Interviewer: The target is a phage tail assembly protein: MNPMQPDPAANDSQADASAAAAIAAPDHDDPATHTLDTPLVRGNQTITSITLRKPKSGELRGVSLSDLVSLDVVALSKVLPRISSPMLTEADVAAIDPADLVQLGGIFAGFLMPKAVKSRLASQTA

The starting nanobody, numbered sequentially along its chain, is: EVQLVESGGGTVQPGGSLRLSCEVSGTGLVPLTTGWDRQAPGKQRELVATILASGIKVYADSVKGRFAISRDKDKNTVYLEMNNLKPEDTAVYYCDVHGLRESDYSSHSSWGQGTQVTVSS

Computed backbone of the complex, before any changes:
Amino acid sequence: MNPMQPDPAANDSQADASAAAAIAAPDHDDPATHTLDTPLVRGNQTITSITLRKPKSGELRGVSLSDLVSLDVVALSKVLPRISSPMLTEADVAAIDPADLVQLGGIFAGFLMPKAVKSRLASQTA
Amino acid sequence: EVQLVESGGGTVQPGGSLRLSCEVSGTGLVPLTTGWDRQAPGKQRELVATILASGIKVYADSVKGRFAISRDKDKNTVYLEMNNLKPEDTAVYYCDVHGLRESDYSSHSSWGQGTQVTVSS
Repeated sequence: MNPMQPDPAANDSQADASAAAAIAAPDHDDPATHTLDTPLVRGNQTITSITLRKPKSGELRGVSLSDLVSLDVVALSKVLPRISSPMLTEADVAAIDPADLVQLGGIFAGFLMPKAVKSRLASQTA
Repeated sequence: EVQLVESGGGTVQPGGSLRLSCEVSGTGLVPLTTGWDRQAPGKQRELVATILASGIKVYADSVKGRFAISRDKDKNTVYLEMNNLKPEDTAVYYCDVHGLRESDYSSHSSWGQGTQVTVSS
């Protein structure tokens, strides 16, 4: 049972027949889903991953276009709640680790980029 | 309406260098990417280099290490420094911008008229 213990410093040597349970998690990579390096805790809920969808143009209203295309943190804090699953608040976005926020910003930017640019960017980061 | 003016093309020998410029002017589009495509005779238009609003630079494999894209925000100008030019680089080079239209928050692309680069011995 090496469960949802992502802590790399934690050495969990429990009875480990449950390592076979790791096969129960389907290995599906969704490029619009980011697994948080630092899980977000709110109330009794711990959020370990966030999925973003492509925004509709109305969901960009009230946010500076210059700030959005520059991936400004304040602008992301206003848009990410509108397109995230689970649904985030602006306060939740403010509590996200900066490294995770950068990854979410990258996913968001991918929705706005031309396909040719996105394709070449992916091949450059190998 | 966004307007793009390319300059800096010309004829050079193999191994030579050129610097292309693209001045971006007009209203109604907030650029997400600005960069350069090229089209050689009888070939499809291909992305050469682009710079994102974030400053991230993206290059075609065939030009990596030889071309450098840069941006001067004060002049609203994007540059492509082309070094160690090869005959294969002969093409019309187009400045290309993609962004969000301010009036309707939708994606839009604009292209310049192009500037000819010829690499011949």

Designer: Every structure and binding effect here is computed rather than measured.

Interviewer: What does His98Trp do in the binder's CDR3?

Designer: The histidine hydrogen-bonds to the backbone of target Leu112 and rests against Pro114. The replacement is strongly disfavored by the calculation, and no reliable pose emerges. Tryptophan is probably too bulky to keep that bond's geometry.

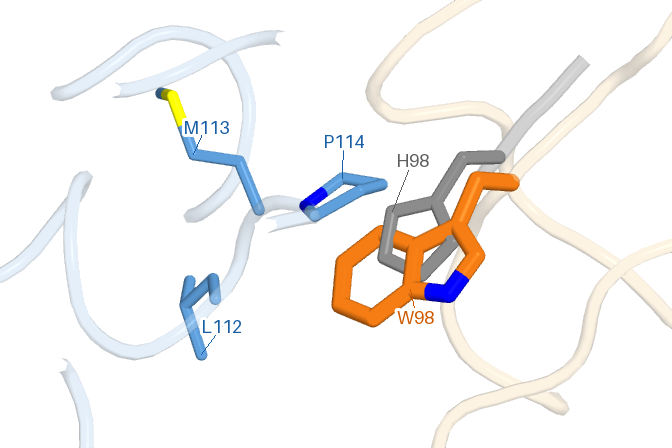
His98Trp near target Leu112 and Pro114, with the old side chain gray, the new one orange and target residues blue. Dashes in these pictures mark polar contacts in a single prediction; the text follows the consensus of the predictions, so the two can differ.

Interviewer: And Leu32Arg, in CDR1?

Designer: The leucine lies against target Val69 and Leu112. This mutant is a far poorer predicted binder, with no trustworthy placement. Burying a charge among hydrophobic side chains is likely costly.

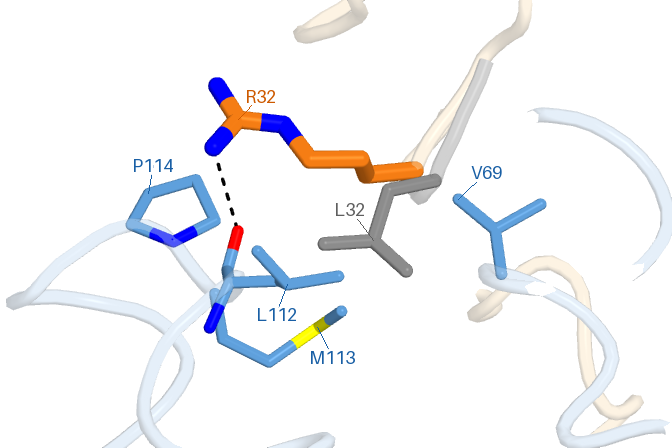
Leu32Arg beside target Val69 and Leu112.

Interviewer: What about Val30Leu, Leu32Tyr, Tyr59Leu and Leu100Ile together?

Designer: Val30 touches target Leu65, Ser66 and Val69, and Leu32 meets Val69 and Leu112. Binder Tyr59 has a backbone hydrogen bond to target Gln124, while Leu100 contacts target Leu65. The modelled interaction gets much weaker, and the arrangement becomes uncertain. Two larger side chains may crowd CDR1, but no single replacement can be blamed.

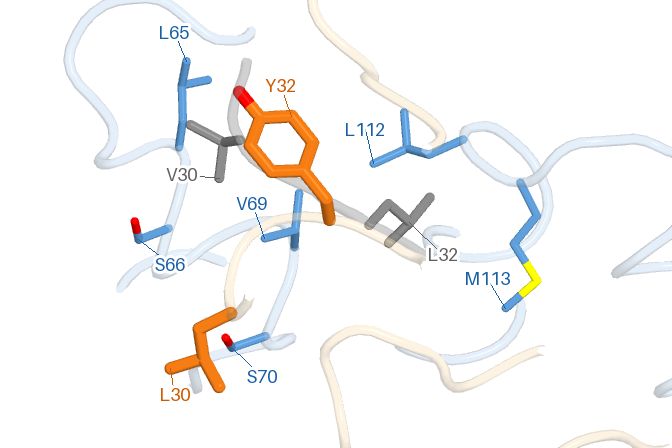
Val30Leu and Leu32Tyr near target Leu65, Val69 and Leu112.

Interviewer: How does Pro31Ala fare?

Designer: This CDR1 proline only grazes target Val69. Replacing it is predicted to be very damaging, leaving no dependable pose. Contacts don't explain that; perhaps the rigid ring shapes the loop.

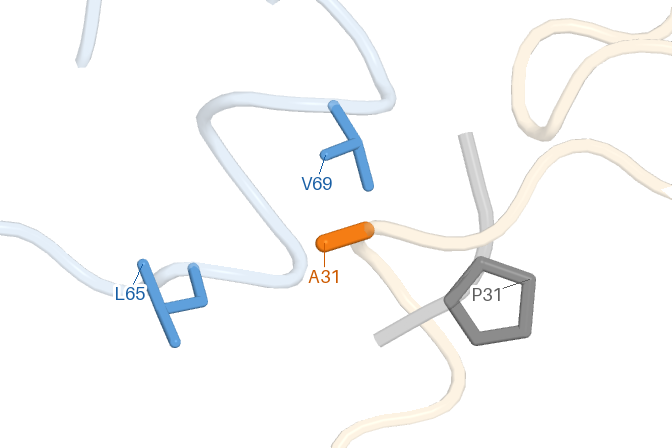
Pro31Ala near target Leu65 and Val69.

Interviewer: And Ser54Thr, in CDR2?

Designer: The serine just brushes target Val69. The replacement is favored by the calculation, and this mutant becomes the parent. In a shifted pose, the threonine sits against target Ser70 and Leu71, and binder Asp61 gains a salt bridge to target Arg120. The extra methyl group plausibly improves packing at the helix's end.

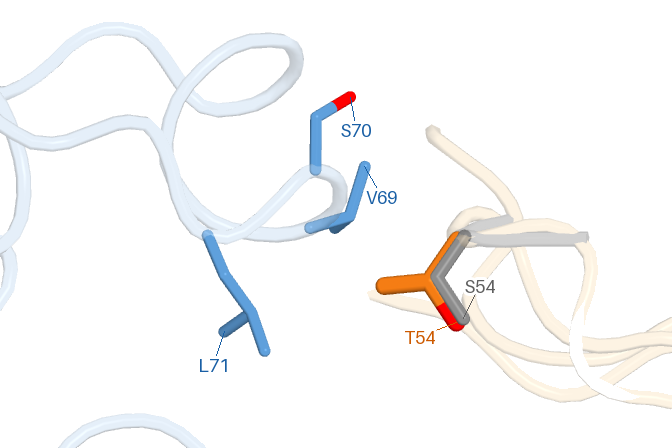
Ser54Thr beside target Val69, Ser70 and Leu71.

Interviewer: What happens with Tyr59Gln?

Designer: This CDR2 tyrosine makes the backbone hydrogen bond to target Gln124. The replacement is predicted to be tolerated, with no real gain, so the parent stays. The bond survives, although the pose moves and framework Leu47 leaves target Ala116 and Val117. A backbone bond presumably has little need of the aromatic ring.

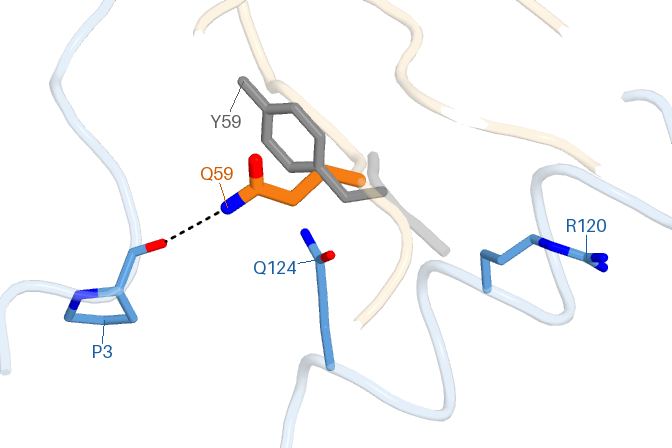
Tyr59Gln near target Arg120 and Gln124.

Interviewer: And Val30Thr?

Designer: In the parent, the valine contacts target Leu65 and Val69. The modelled interaction is about unchanged, and the parent is kept. Threonine holds both contacts, probably because it shares valine's size and branching, though binder Leu47 again loses target Ala116 and Val117.

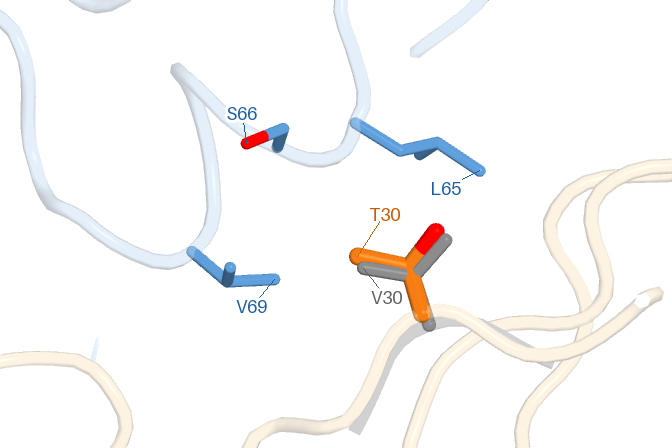
Val30Thr beside target Leu65 and Val69.

Interviewer: How about Leu32Met?

Designer: The leucine now touches target Val69, Leu112 and Met113. By the model, this mutant is much less likely to bind, and it finds no convincing position. Hydrophobicity alone seems insufficient; a flexible, unbranched chain may fit poorly.

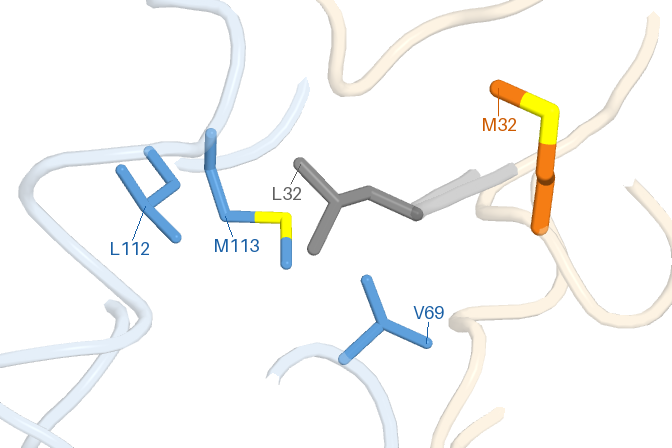
Leu32Met among target Val69, Leu112 and Met113.

Interviewer: What of Thr54Ser, Lys57Thr, Tyr105Phe and His108Tyr combined?

Designer: Thr54 contacts target Ser70 and Leu71, and Lys57 has a backbone hydrogen bond to target Gln124. In CDR3, Tyr105 lies against target Leu60, Arg61 and Leu65 and hydrogen-bonds to Val63's backbone, while binder His108 has no lasting contact. The calculation strongly disfavors the set.

The pose shifts and both hydrogen bonds disappear. Ser54 keeps only target Leu71, Phe105 meets target Ser57, Leu60 and Leu65, and Tyr108 stays unengaged. Binder Leu47 and Thr50 leave target Val117. New contacts elsewhere apparently fail to compensate, but the individual effects are inseparable.

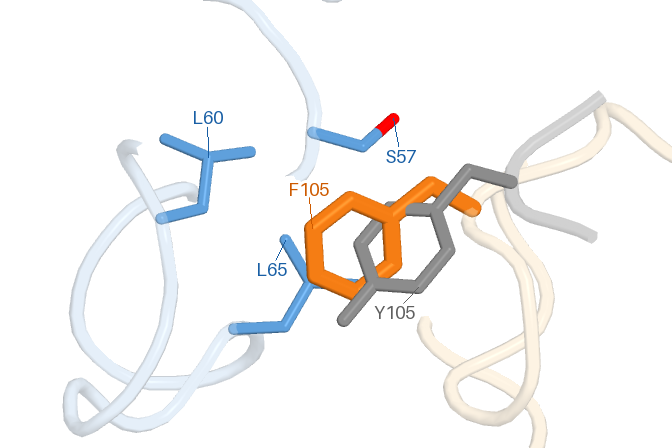
Tyr105Phe beside target Ser57, Leu60 and Leu65.

Interviewer: And Thr50Val, Leu52Thr, Thr54Glu and Tyr105Ser?

Designer: In CDR2, Thr50 touches target Val117, Leu52 meets Met113, and Thr54 meets Ser70 and Leu71. Binder Tyr105 covers the target's Leu60 patch. The result is a much poorer predicted binder without a credible pose. Smaller or charged side chains may sacrifice nonpolar packing, though none is isolated here.

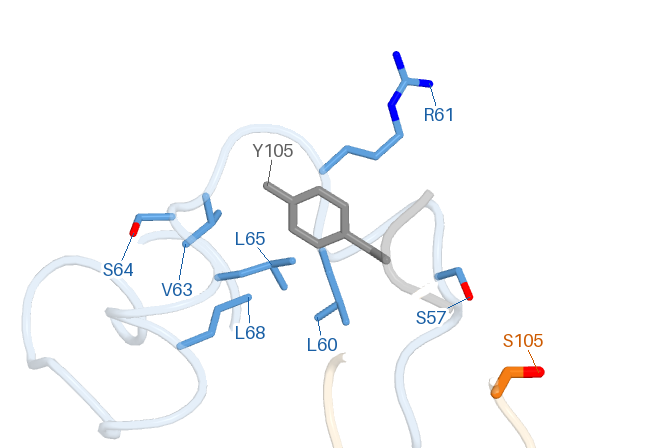
Tyr105Ser near target Leu60, Arg61 and Leu65.

Interviewer: What does Thr50Ile do alone?

Designer: The threonine rests on target Val117. The modelled interaction gets weaker, so the parent stands. Isoleucine contacts target Leu121 instead, as the pose moves. Binder Asp37 gains a salt bridge to target Arg120, but binder Val58 loses that arginine and Leu47 loses target Ala116 and Val117. The added bulk may dislodge this helix from its seat.

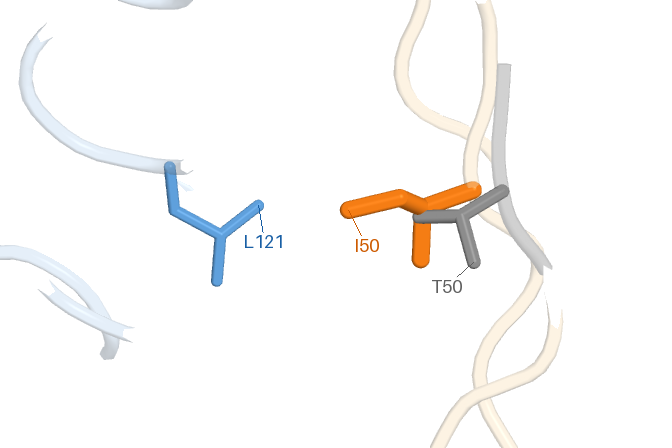
Thr50Ile beside target Leu121.

Interviewer: And Val30Tyr?

Designer: The valine nestles against target Leu65 and Val69. The replacement is predicted to be severely damaging, and the model cannot place the binder reliably. A site that accepts threonine probably lacks room for a ring.

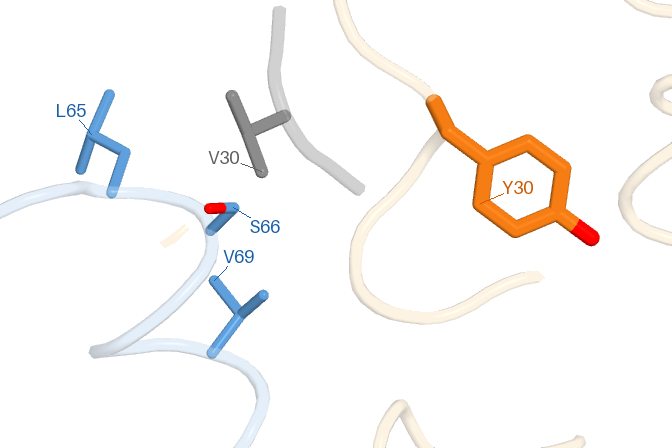
Val30Tyr near target Leu65, Ser66 and Val69.

Interviewer: How do Thr33Asn, Leu52Arg, Lys57Arg and Tyr105His fare together?

Designer: Thr33 skims target Met113, Pro114 and Val117, and Leu52 contacts Met113. Binder Lys57 bonds through backbone to target Gln124, and Tyr105 covers the target's Leu60 patch. This mutant is far less likely to bind, by the model, and its orientation is unresolved. Arginine beside target Met113 is one suspect among several.

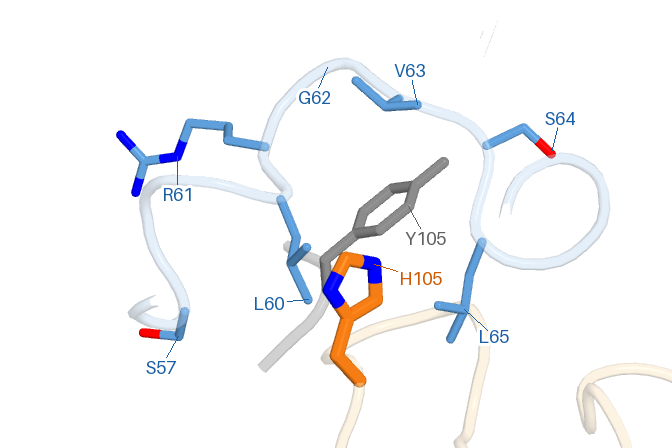
Tyr105His near target Leu60, Arg61 and Leu65.

Interviewer: And Leu32Ile, Lys57Thr, Tyr59Gln and Tyr105Thr?

Designer: Leu32 contacts target Val69, Leu112 and Met113, while Lys57 and Tyr59 make backbone bonds to target Gln124. Tyr105 touches target Leu60, Arg61 and Leu65 and bonds to Val63's backbone. The combination is predicted to be advantageous and becomes the parent.

Ile32, Thr57 and Gln59 preserve their predecessors' contacts. Thr105 keeps the packing but bonds to the backbone of target Ser57 instead. As the pose shifts, binder Leu100 gains target Leu60 and binder Leu47 loses target Ala116. A compact threonine may let CDR3 settle closer, but credit belongs to the group.

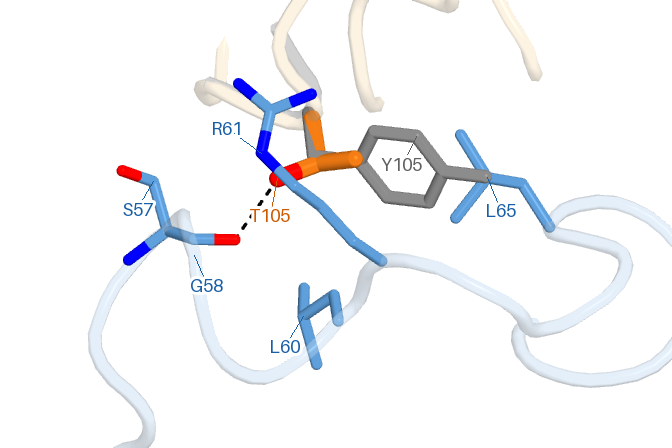
Tyr105Thr beside target Ser57, Leu60, Arg61 and Leu65.

Interviewer: What about Pro31Leu on this parent?

Designer: The proline still makes only glancing contact with target Val69. The modelled interaction weakens sharply, with no well-defined pose. As with alanine, a lost constraint on the loop is a plausible cause.

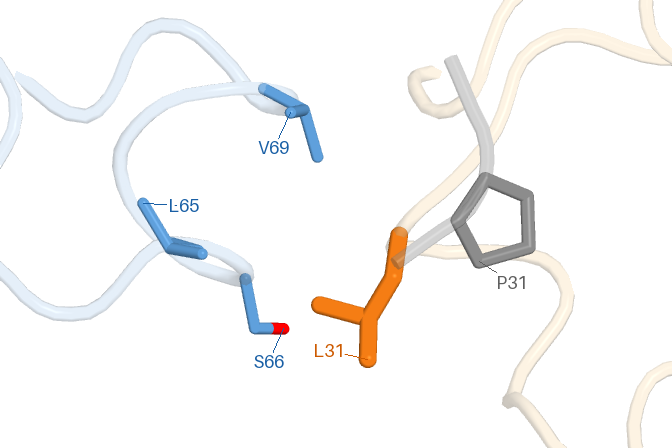
Pro31Leu near target Leu65 and Val69.

Interviewer: And Val30Leu by itself?

Designer: The valine touches target Leu65, Ser66 and Val69. Leucine is heavily disfavored by the calculation, and no reliable complex forms. Taken with threonine and tyrosine, this suggests a need for a small side chain branched near the backbone.

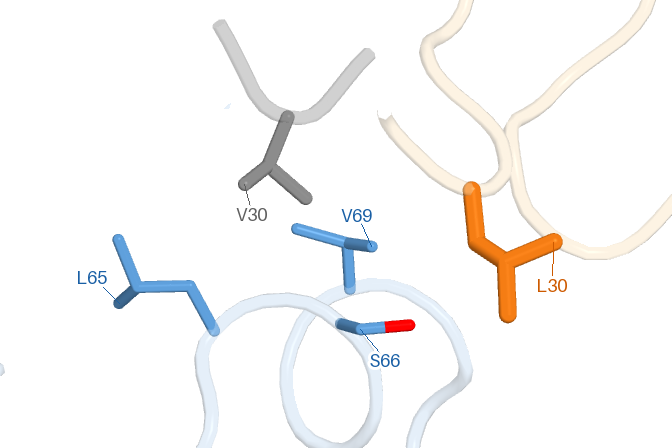
Val30Leu beside target Leu65, Ser66 and Val69.

Interviewer: What does Ser109Lys do?

Designer: This CDR3 serine has no persistent target contact. The mutant is a far poorer predicted binder. Lysine makes no steady contact either, yet the pose shifts, breaking both backbone bonds to target Gln124 and binder Asp61's salt bridge to target Arg120. Local contacts don't explain the shift.

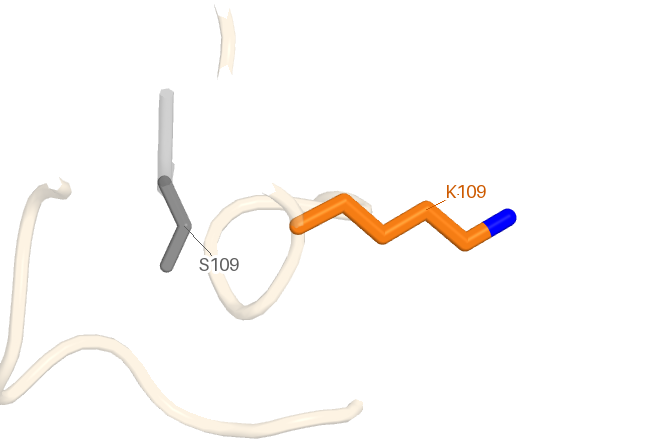
Ser109Lys, with no target residue close enough to be drawn.

Interviewer: Which design comes out best?

Designer: The one carrying Leu32Ile, Ser54Thr, Lys57Thr, Tyr59Gln and Tyr105Thr. It is a far better predicted binder than the start, with a confidently modelled interface: EVQLVESGGGTVQPGGSLRLSCEVSGTGLVPITTGWDRQAPGKQRELVATILATGITVQADSVKGRFAISRDKDKNTVYLEMNNLKPEDTAVYYCDVHGLRESDTSSHSSWGQGTQVTVSS

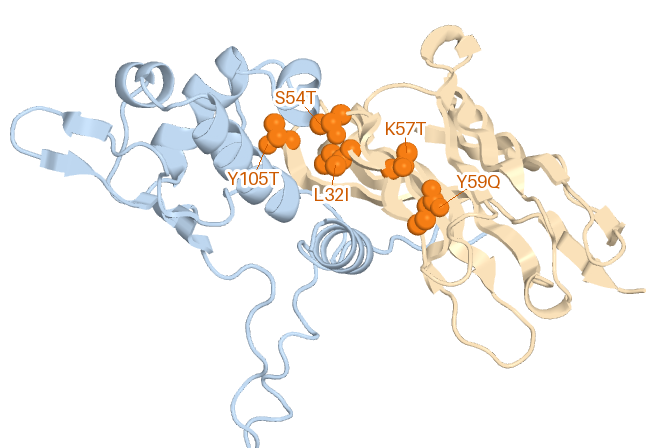
The final complex, with the target pale blue, the binder pale orange and side chains that differ from the start as orange spheres.

Interviewer: So what does this target want?

Designer: The predictions favor closely fitted, mostly nonpolar side chains. Against target Leu65, Val69, Leu112 and Met113, CDR1 does best with valine or threonine at 30, proline at 31, and leucine or isoleucine at 32. CDR2 suits threonine at 54, by target Ser70 and Leu71, and at 50, on target Val117, with binder Leu47, Leu52 and Val58 adding hydrophobic packing.

In CDR3, Leu100 and Thr105 cover target Leu60 and Leu65, while His98 and Thr105 hydrogen-bond to the target's backbone. Binder positions 57 and 59 anchor target Gln124 through backbone bonds, and binder Asp61 pairs with target Arg120.

The calculations argue against extra bulk at binder positions 30, 50 and 98, arginine or methionine at 32, losing Pro31, and lysine at 109, even though that position makes no steady contact.